# Designing a nanobody against an Algoriphagus Schlafen AlbA-2 protein

The target is a Schlafen AlbA-2 domain-containing protein from Algoriphagus, and the sequence used may cover only one domain.

Target sequence: MYSEKIIQEFVNKLIKEKEGKCLDFKQKITSKSKIAKTISALANTEGGYLVIGISDQKKIIGIDPDEEAFMIESANEEYCTPKASIYMEEVKFLDKVESENPVLIEKTILLVKIEKSILEKIYCKQPNGELKAFHRVNDKTLAY

The binder is a 112-residue nanobody (VHH), numbered sequentially along its chain rather than by an antibody scheme.

Starting design: EVQLVESGGGLVQAGGSLRLSCVASGINLNHRTTAWYRQPPGNERDWVATIFFEYTKYADSVKGRFTVSRDNAKNTLYLQMNSLEPEDTATYYCWDYNNDIWGQGTLVTVSS

This is the structural model for those sequences.
């Protein structure tokens, strides 16, 4: 389908870009509190994209999209105040496994769009009960 | 249940304009990857346009004449078709990427 190729090409273009103020890559989400800081930082800076299922070598490795979406939603709900405005799309790729009998394997990534928060900063709950806002400085998520 | 329902098709003279609608239920179209396809009589289904997030893409044959847009309040995808040609005669379908769901289609006939 041509429409599948269009969103796949969009993701491939993002993968070729460097991480920065508006773009972050993760292999998978392992901590709700940690990803909430990334959500806060993207929303407080200029908005942007978080792409889940990408290795450190910029390869599409795939994830369970329902599991990762749950982690993102839960992080936003439980740790961000106010909640960030987030949209998610599953993007499927066919990966060719080279062998005597080549096999196509479907790998799914999660594309997360985080909108810029215009009216107020997004704060994250800290372990000590404190609220901290984060921002992007290049490819880093830092407290204000 | 996810459903897509197209409307707005009809008979129009060459050079005319027509606006198609695709109303979604069971999903929120906001930011979703959705598309318009068309099937000319006796032919295969061809891609027309795609919208995802704030981006749009068009087939070369409709570029500059057709515009895809979305009204989030009405949960509706639109296809504005201008400068219609007889070759645009087809059944037009809307499609949602992640659910892989098609509408039932709406027929557009462009007379010379």
């Amino acid at each position: 389908m041509y429409s599948e190729k269009i969103i796949q090409e969009f993701v491939n273009k993002l993968i070729k870009e460097k991480e920065g103020k508006c773009l972050d890559f993760k292999q998978k989400i392992t901590s709700k509190s940690k990803i909430a800081k990334t959500i806060s930082a993207l929303a407080n800076t200029e908005g942007g994209y978080l792409v889940i299922g990408i290795s450190d070598q910029k390869k599409i490795i795939g994830i369970d999209p329902d599991e990762e979406a749950f982690m993102i939603e839960s992080a936003n709900e439980e740790y961000c105040t106010p909640k960030a405005s987030i949209y998610m799309e599953e993007v499927k790729f066919l990966d060719k496994v080279e062998s005597e009998n080549p096999v196509l394997i479907e790998k799914t990534i999660l594309l997360v769009k985080i909108e810029k928060s215009i009216l107020e900063k997004i704060y994250c709950k800290q372990p000590n009960g404190e609220l901290k806002a984060f921002h992007r400085v290049n490819d880093k998520t830092l407290a204000y | 249940e996810v459903q897509l329902v197209e409307s707005g098709g009809g008979l129009v003279q060459a050079g005319g304009s027509l606006r198609l609608s695709c109303v979604a239920s069971g999903i929120n179209l906001n930011h979703r990857t959705t598309a318009w396809y068309r099937q000319p009589p006796g032919n295969e289904r061809d891609w027309v346009a795609t919208i995802f997030f704030e981006y749009t893409k068009y087939a070369d044959s409709v570029k500059g004449r057709f515009t895809v847009s979305r009204d989030n309040a009405k949960n509706t995808l639109y296809l504005q078709m201008n400068s219609l040609e007889p070759e645009d005669t087809a059944t037009y379908y809307c499609w949602d990427y992640n659910n892989d769901i098609w509408g039932q289609g709406t027929l557009v006939t462009v007379s010379s």

The site on the target has a helical part and a strand part. The N-terminal helix, just after M1, presents hydrophobic I6, I7 and F10 among polar S3, E4, E9 and K13. The strands contribute Y49, Y87, E89, L111 and K113, with E115 in an adjoining loop.

Every structure and outcome here comes from computer prediction, with nothing measured in an assay.

## Step 1: N30I/A35S/F52H/Y55F

In the binder's CDR1, N30 hydrogen-bonds to target Y87 and A35 grazes target S3. In CDR2, F52 covers target I6, I7 and F10, and Y55 leans on F10.

The variant comes out far behind the start in the prediction, with no reliable placement on the target. Polar histidine may suit that hydrophobic patch poorly, and isoleucine cannot make the N30 side-chain bond, but the swaps cannot be judged separately.

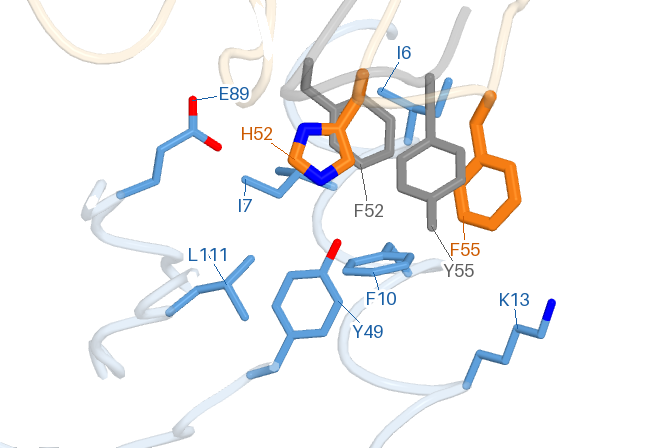
F52H/Y55F near target I6, I7 and F10, with old side chains gray, new ones orange and target residues blue. Dashes in these pictures mark polar contacts in a single prediction; the text follows the consensus of the predictions, so the two can differ.

## Step 2: W95L/N98T

Both swaps are in CDR3. Binder W95 rests against target M1 and S3, while N98 hydrogen-bonds to target E89 and K92 and touches E90.

The prediction puts this pair behind. L95 has no lasting hold on the target, T98 keeps only the bond to E89, and binder Y97 loses its bond to the target's K92 backbone. The smaller side chains probably lack the reach.

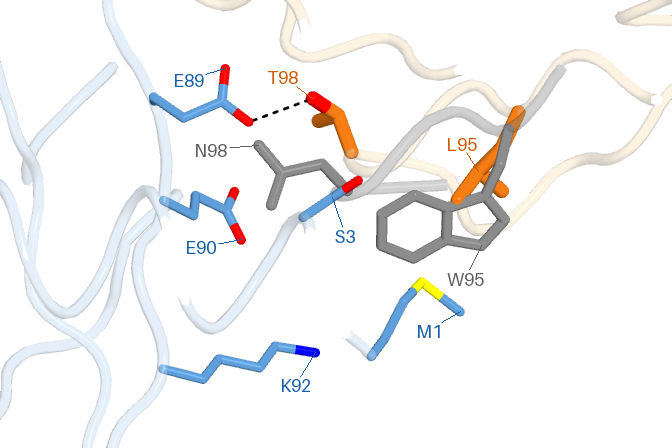
W95L/N98T with target M1, S3, E89 and K92.

## Step 3: H31Y/F52Y/E54D/Y97F

Binder H31 lies against target Y87 and K113 and hydrogen-bonds to E115. F52 covers the hydrophobic helix patch, and E54 forms a salt bridge with target K113. Y97 touches target E4 and I7 and bonds to the K92 backbone.

Conservative as the swaps look, the design falls far behind, and no trustworthy complex emerges. Adding a hydroxyl at 52 or removing one at 97 could be costly, though neither is isolated.

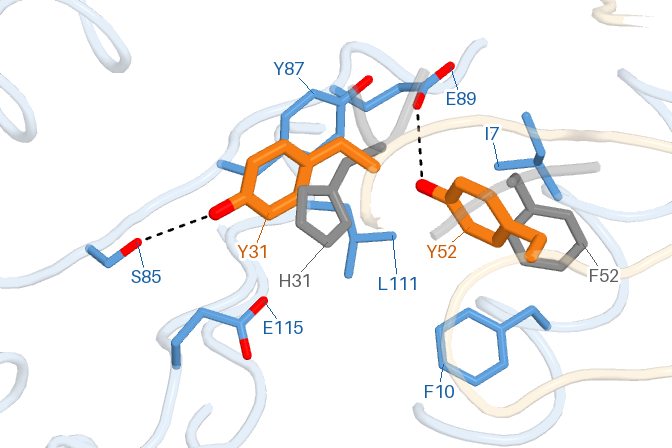
H31Y/F52Y with target I7, F10, Y87 and E115.

## Step 4: T50L/Y97H

Binder T50, in CDR2, sits against target S3 and hydrogen-bonds to it. Y97 spans target E4, I7 and the K92 backbone.

This variant comes out about level, so the start remains the best design so far. L50 trades target S3 for I6. H97 still touches E4 and I7 and now hydrogen-bonds to E4 and E89, while binder F52 loses I6 and I7. Gains and losses may roughly cancel.

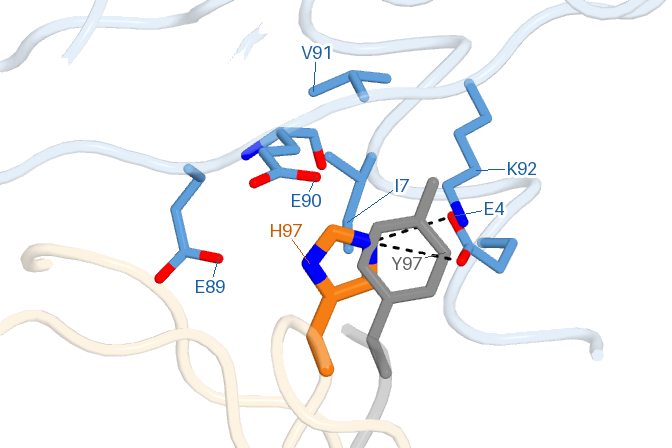
Y97H with target E4, I7, E89 and K92.

## Step 5: T50Y/F52I/F53N/N98K

Binder T50 and F52 meet the target helix, F53 lies over target Y49, L111 and K113, and N98 bonds to target E89 and K92.

The result is far behind, and the model cannot settle on a binding mode. Losing the F53 ring from a largely nonpolar surface is one plausible cause, and crowding by tyrosine at 50 is another.

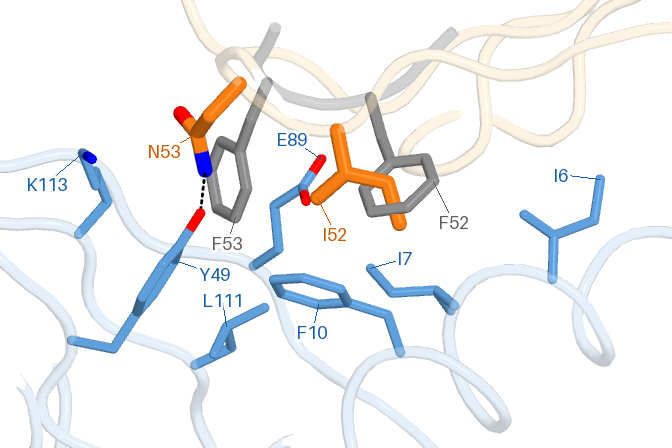
F52I/F53N with target I7, F10, Y49, L111 and K113.

## Step 6: T33I/A35L

Binder T33, in CDR1, touches target I7 and hydrogen-bonds to E89, with a backbone bond as well. Nearby A35 only just reaches target S3.

In the prediction the pair lands far behind. The nanobody moves, leaving I33 against target E89 without hydrogen bonds and L35 brushing I6. Binder T50 loses target S3, and F52 loses I6. The extra bulk probably unseats the binder from the helix.

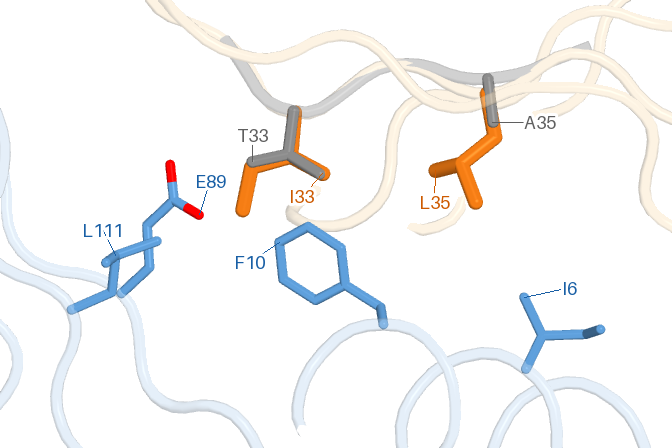
T33I/A35L with target I6, F10 and E89, the old binder overlaid on the new pose.

## Step 7: H31Y/T33Y

Binder H31 contacts target Y87, K113 and E115, and T33 bridges target I7 and E89.

This design also trails by a wide margin. Y31 keeps the histidine's partners, but Y33 lies along target S3, I6 and I7 and the binder repositions. Binder T50 and framework Y37 lose hydrogen bonds to target S3, while F52 gains E89 and L111. A ring at 33 seems too large for the original fit.

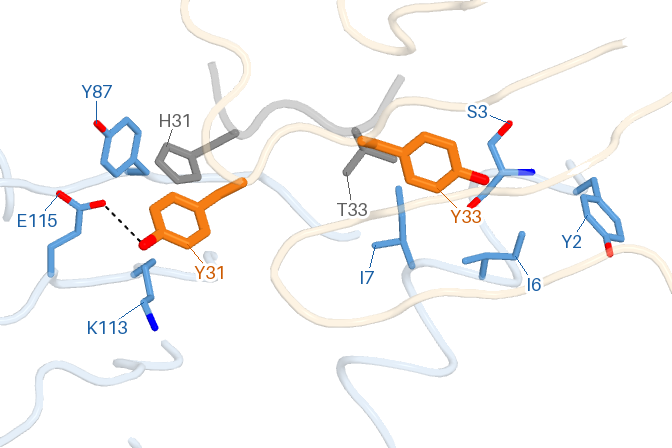
H31Y/T33Y with target S3, I6, I7, Y87 and E115.

## Step 8: Y55S/Y97E

Binder Y55 leans on target F10, and Y97 lies across target E4 and I7.

Without these tyrosines the design comes out far behind and has no dependable predicted pose. Serine offers F10 little surface, and glutamate at 97 would likely be repelled by target E4 and E89. Either could account for the drop.

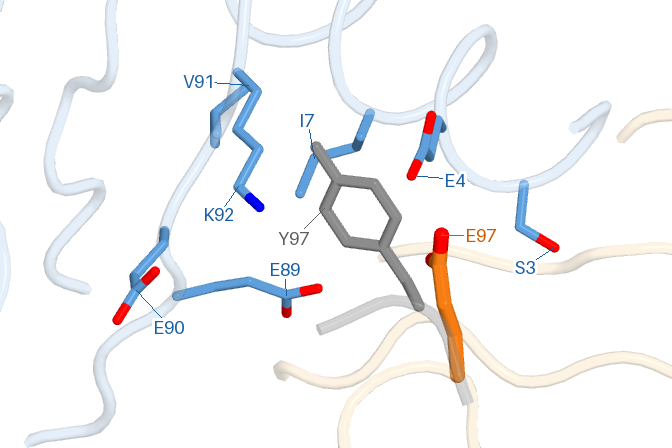
Y97E with target E4, I7, E89 and E90.

## Step 9: F53Y/Y55W

Binder F53 rests on target Y49, L111 and K113, and Y55 on target F10.

Enlarging both rings leaves the design far behind, with its docking uncertain. Space may be tight at one of these positions, but there are no reliable contacts to show which.

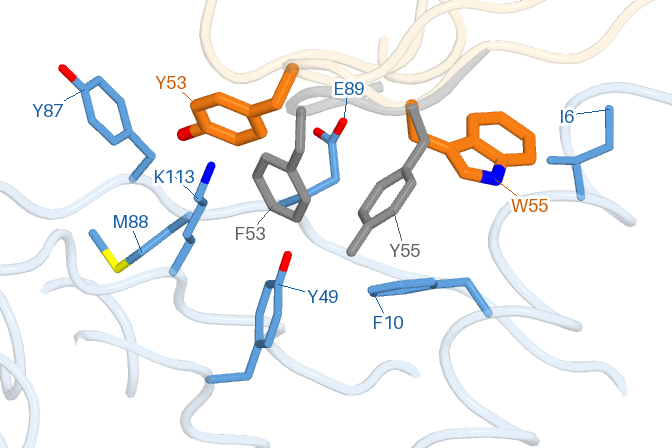
F53Y/Y55W with target F10, Y49, Y87 and K113, the variant overlaid on the earlier design's pose.

## Step 10: T50M/F52Q

Binder T50 hydrogen-bonds to target S3, beside the I6, I7 and F10 patch under F52.

The prediction places this variant far behind and finds no convincing arrangement for the complex. Methionine gives up the hydroxyl, and glutamine would put a polar amide against hydrophobic side chains, which may be the greater cost.

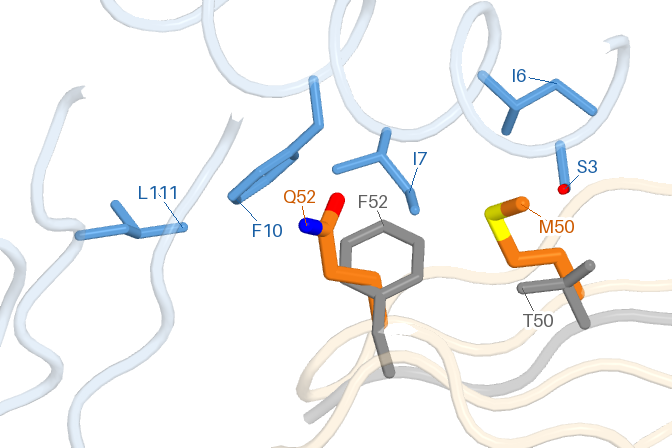
T50M/F52Q with target S3, I6, I7 and F10.

## Step 11: R32H/T33V/T34L/F52V

In CDR1, binder R32 skims target E89, T33 bonds to E89 and touches I7, and T34 has no regular partner on the target. F52 covers target I6, I7 and F10.

The combination comes out ahead, and all four swaps carry forward. V33 contacts target I7 and E89 and V52 contacts I7, while H32 and L34 stay off the interface. Binder T50 and Y55 now reach target I6, and Y55 hydrogen-bonds to E9. In exchange, Y37 and Y97 lose their bonds to the target backbone, and W95 leaves S3. Compact nonpolar side chains may let CDR2 settle closer to the helix, though no single swap can take the credit.

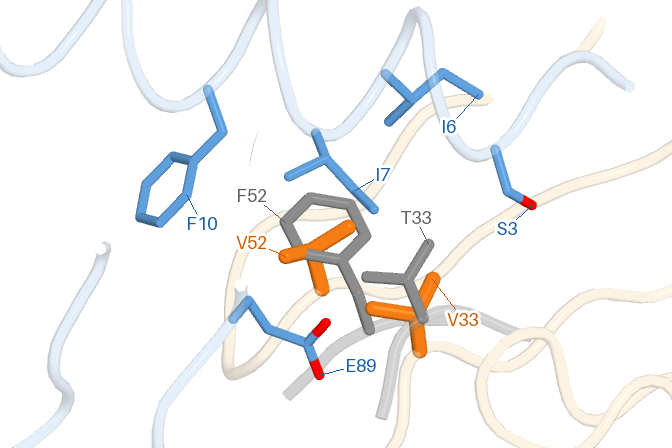
T33V/F52V with target I6, I7, F10 and E89.

## Step 12: L29I/E54D

Binder L29, in CDR1, makes no persistent contact with the target. E54 now hydrogen-bonds to target Y49 alongside its salt bridge to K113.

This pair moves ahead in the prediction and becomes the best design so far. I29 remains off the interface. D54 keeps both interactions and adds a backbone hydrogen bond to Y49. The shorter acid probably draws the loop toward the strand, although an indirect effect of I29 is possible. E54D was also part of step 3, so it does not help enough in every setting.

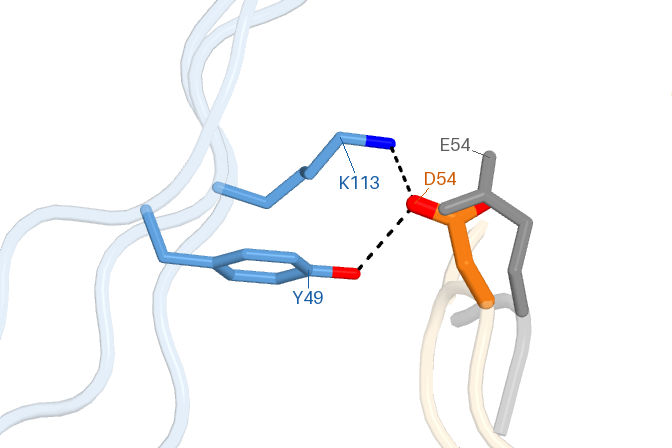
E54D with target Y49 and K113.

## Step 13: V33I/V52A

Both binder valines touch target I7, and V33 also meets E89.

The variant drops far behind. I33 keeps the same partners, but A52 only brushes target I6, I7 and F10. Binder T50 loses its bond to target S3, Y97 loses I7, and F53 gives up Y87 while gaining I7. Growing one side chain and trimming the other appears to upset a close fit around I7.

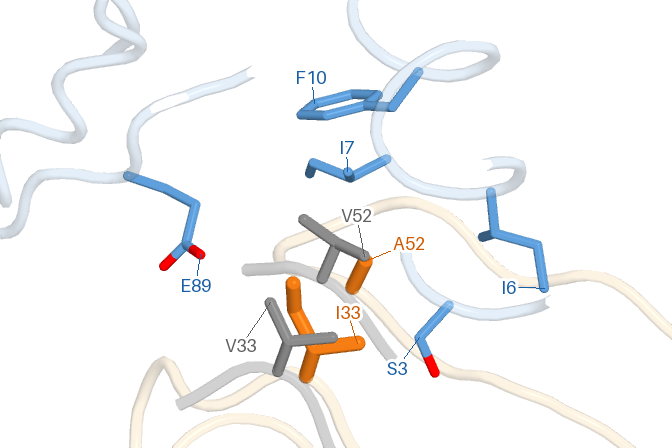
V33I/V52A with target I6, I7, F10 and E89.

## Step 14: N30S/Y58S

Binder N30 no longer holds target Y87 by this stage, and Y58, in CDR2, has no stable target contact either.

The prediction puts the serine pair ahead, and both swaps are kept. Neither new residue engages the target, so the contacts do not explain the gain.

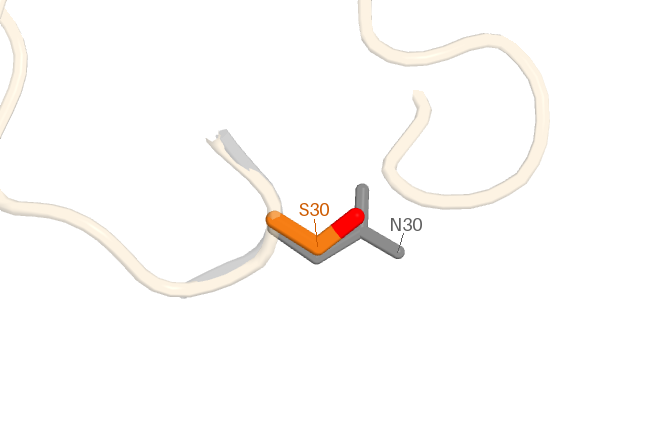
N30S, with no target residue near enough to draw.

## Step 15: H31R/V33L/D54E/N98K

Binder H31 touches target Y87 and E115, and V33 touches target I7 and E89. D54 holds target Y49 and K113, and N98 hydrogen-bonds to E89.

This set finishes far behind the best design so far, without a credible bound structure. Every swap lengthens a side chain, so crowding may outweigh any attraction between the new positive charges and the target's glutamates.

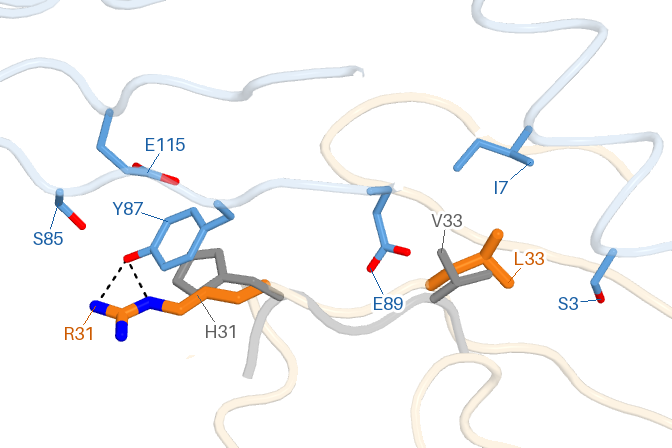
H31R/V33L with target I7, Y87, E89 and E115.

## Step 16: H31Y/D54E

Binder H31 sits against target Y87 and E115, next to where D54 binds target Y49 and K113.

The design comes out behind. Y31 adds contact with K113 and a hydrogen bond to E115, but E54 lacks the backbone bond to Y49. Farther away, binder W95 and W102 both lose target M1. This fits a preference for aspartate at 54, though the tyrosine may share the blame.

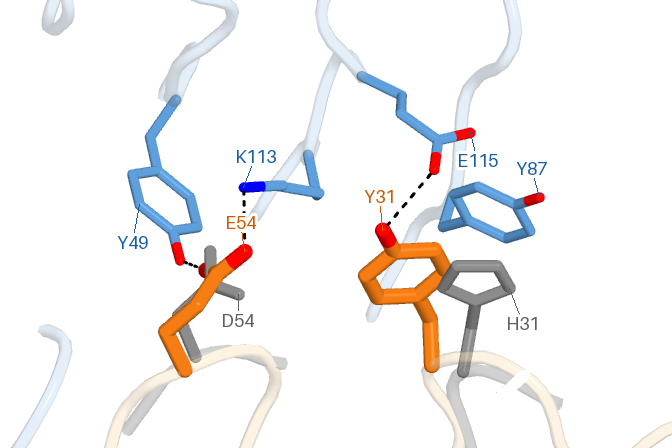
H31Y/D54E with target Y49, Y87, K113 and E115.

## Step 17: H31K/Y97R

Binder H31 contacts target Y87 and E115, while Y97 lies along target S3, E4 and I7.

These basic swaps fall behind in the prediction. R97 forms salt bridges with target E4 and E89 and bonds to the E90 backbone, and binder Y37 regains bonds to S3. However, K31 keeps only Y87, and binder D54 loses its bonds to target Y49. Losses on the strand side seem to outweigh the new charge pairs.

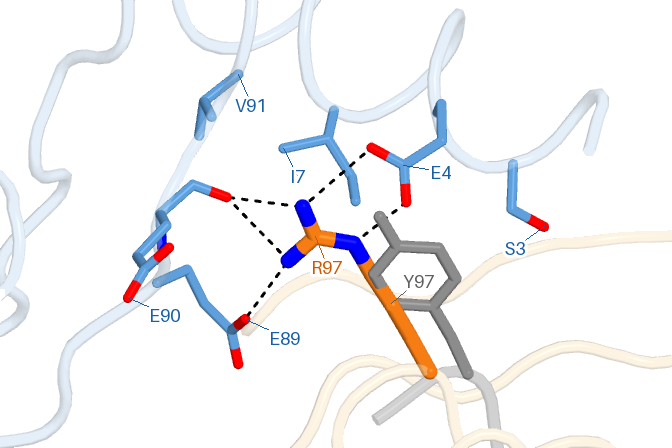
Y97R with target E4, I7, E89 and E90.

## The resulting design

The best design overall comes from step 14 and carries L29I/N30S/R32H/T33V/T34L/F52V/E54D/Y58S. It comes out far ahead of the start, with a confidently predicted interface.

Final design: EVQLVESGGGLVQAGGSLRLSCVASGINISHHVLAWYRQPPGNERDWVATIVFDYTKSADSVKGRFTVSRDNAKNTLYLQMNSLEPEDTATYYCWDYNNDIWGQGTLVTVSS

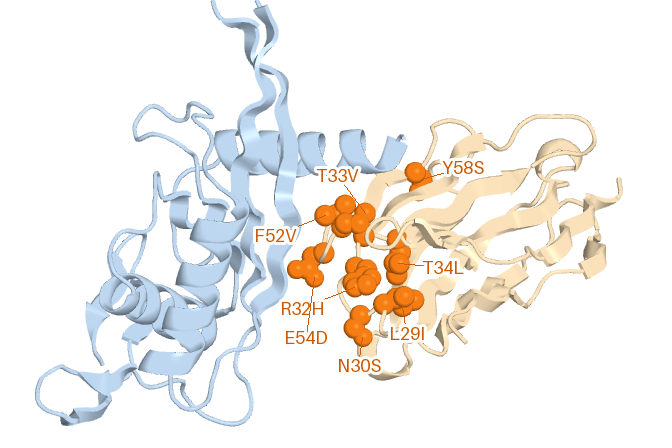
The whole final complex, with the target pale blue, the binder pale orange and side chains that differ from the start as orange spheres.

## What this target wants from a binder

At the helix, the predictions favor compact nonpolar side chains around target I7: valine at binder 33 and 52, with V52 also reaching F10 in the final model. Binder T50 supplies a hydroxyl for target S3, Y55 covers I6 and F10 and bonds to E9, and K57 pairs with E9. Aromatic Y37, W47, W95 and W102 surround the target's N-terminus.

On the strands, they favor binder F53 over target Y49, Y87 and L111, a short acid at 54 for Y49 and K113, and H31 against Y87 and E115. In CDR3, N98 bonds to target E89, and a ring at 97 covers E4 and I7, with histidine tolerated alongside T50L.

Every swap was tested in combination, so the cautions are tentative. The predictions argue against anything larger than valine at 33, polar residues or alanine at 52, replacing H31 or F53, and shrinking W95. Extra hydrogen bonds or salt bridges appear to be a poor trade when the binder loses its hold on the helix or strands elsewhere.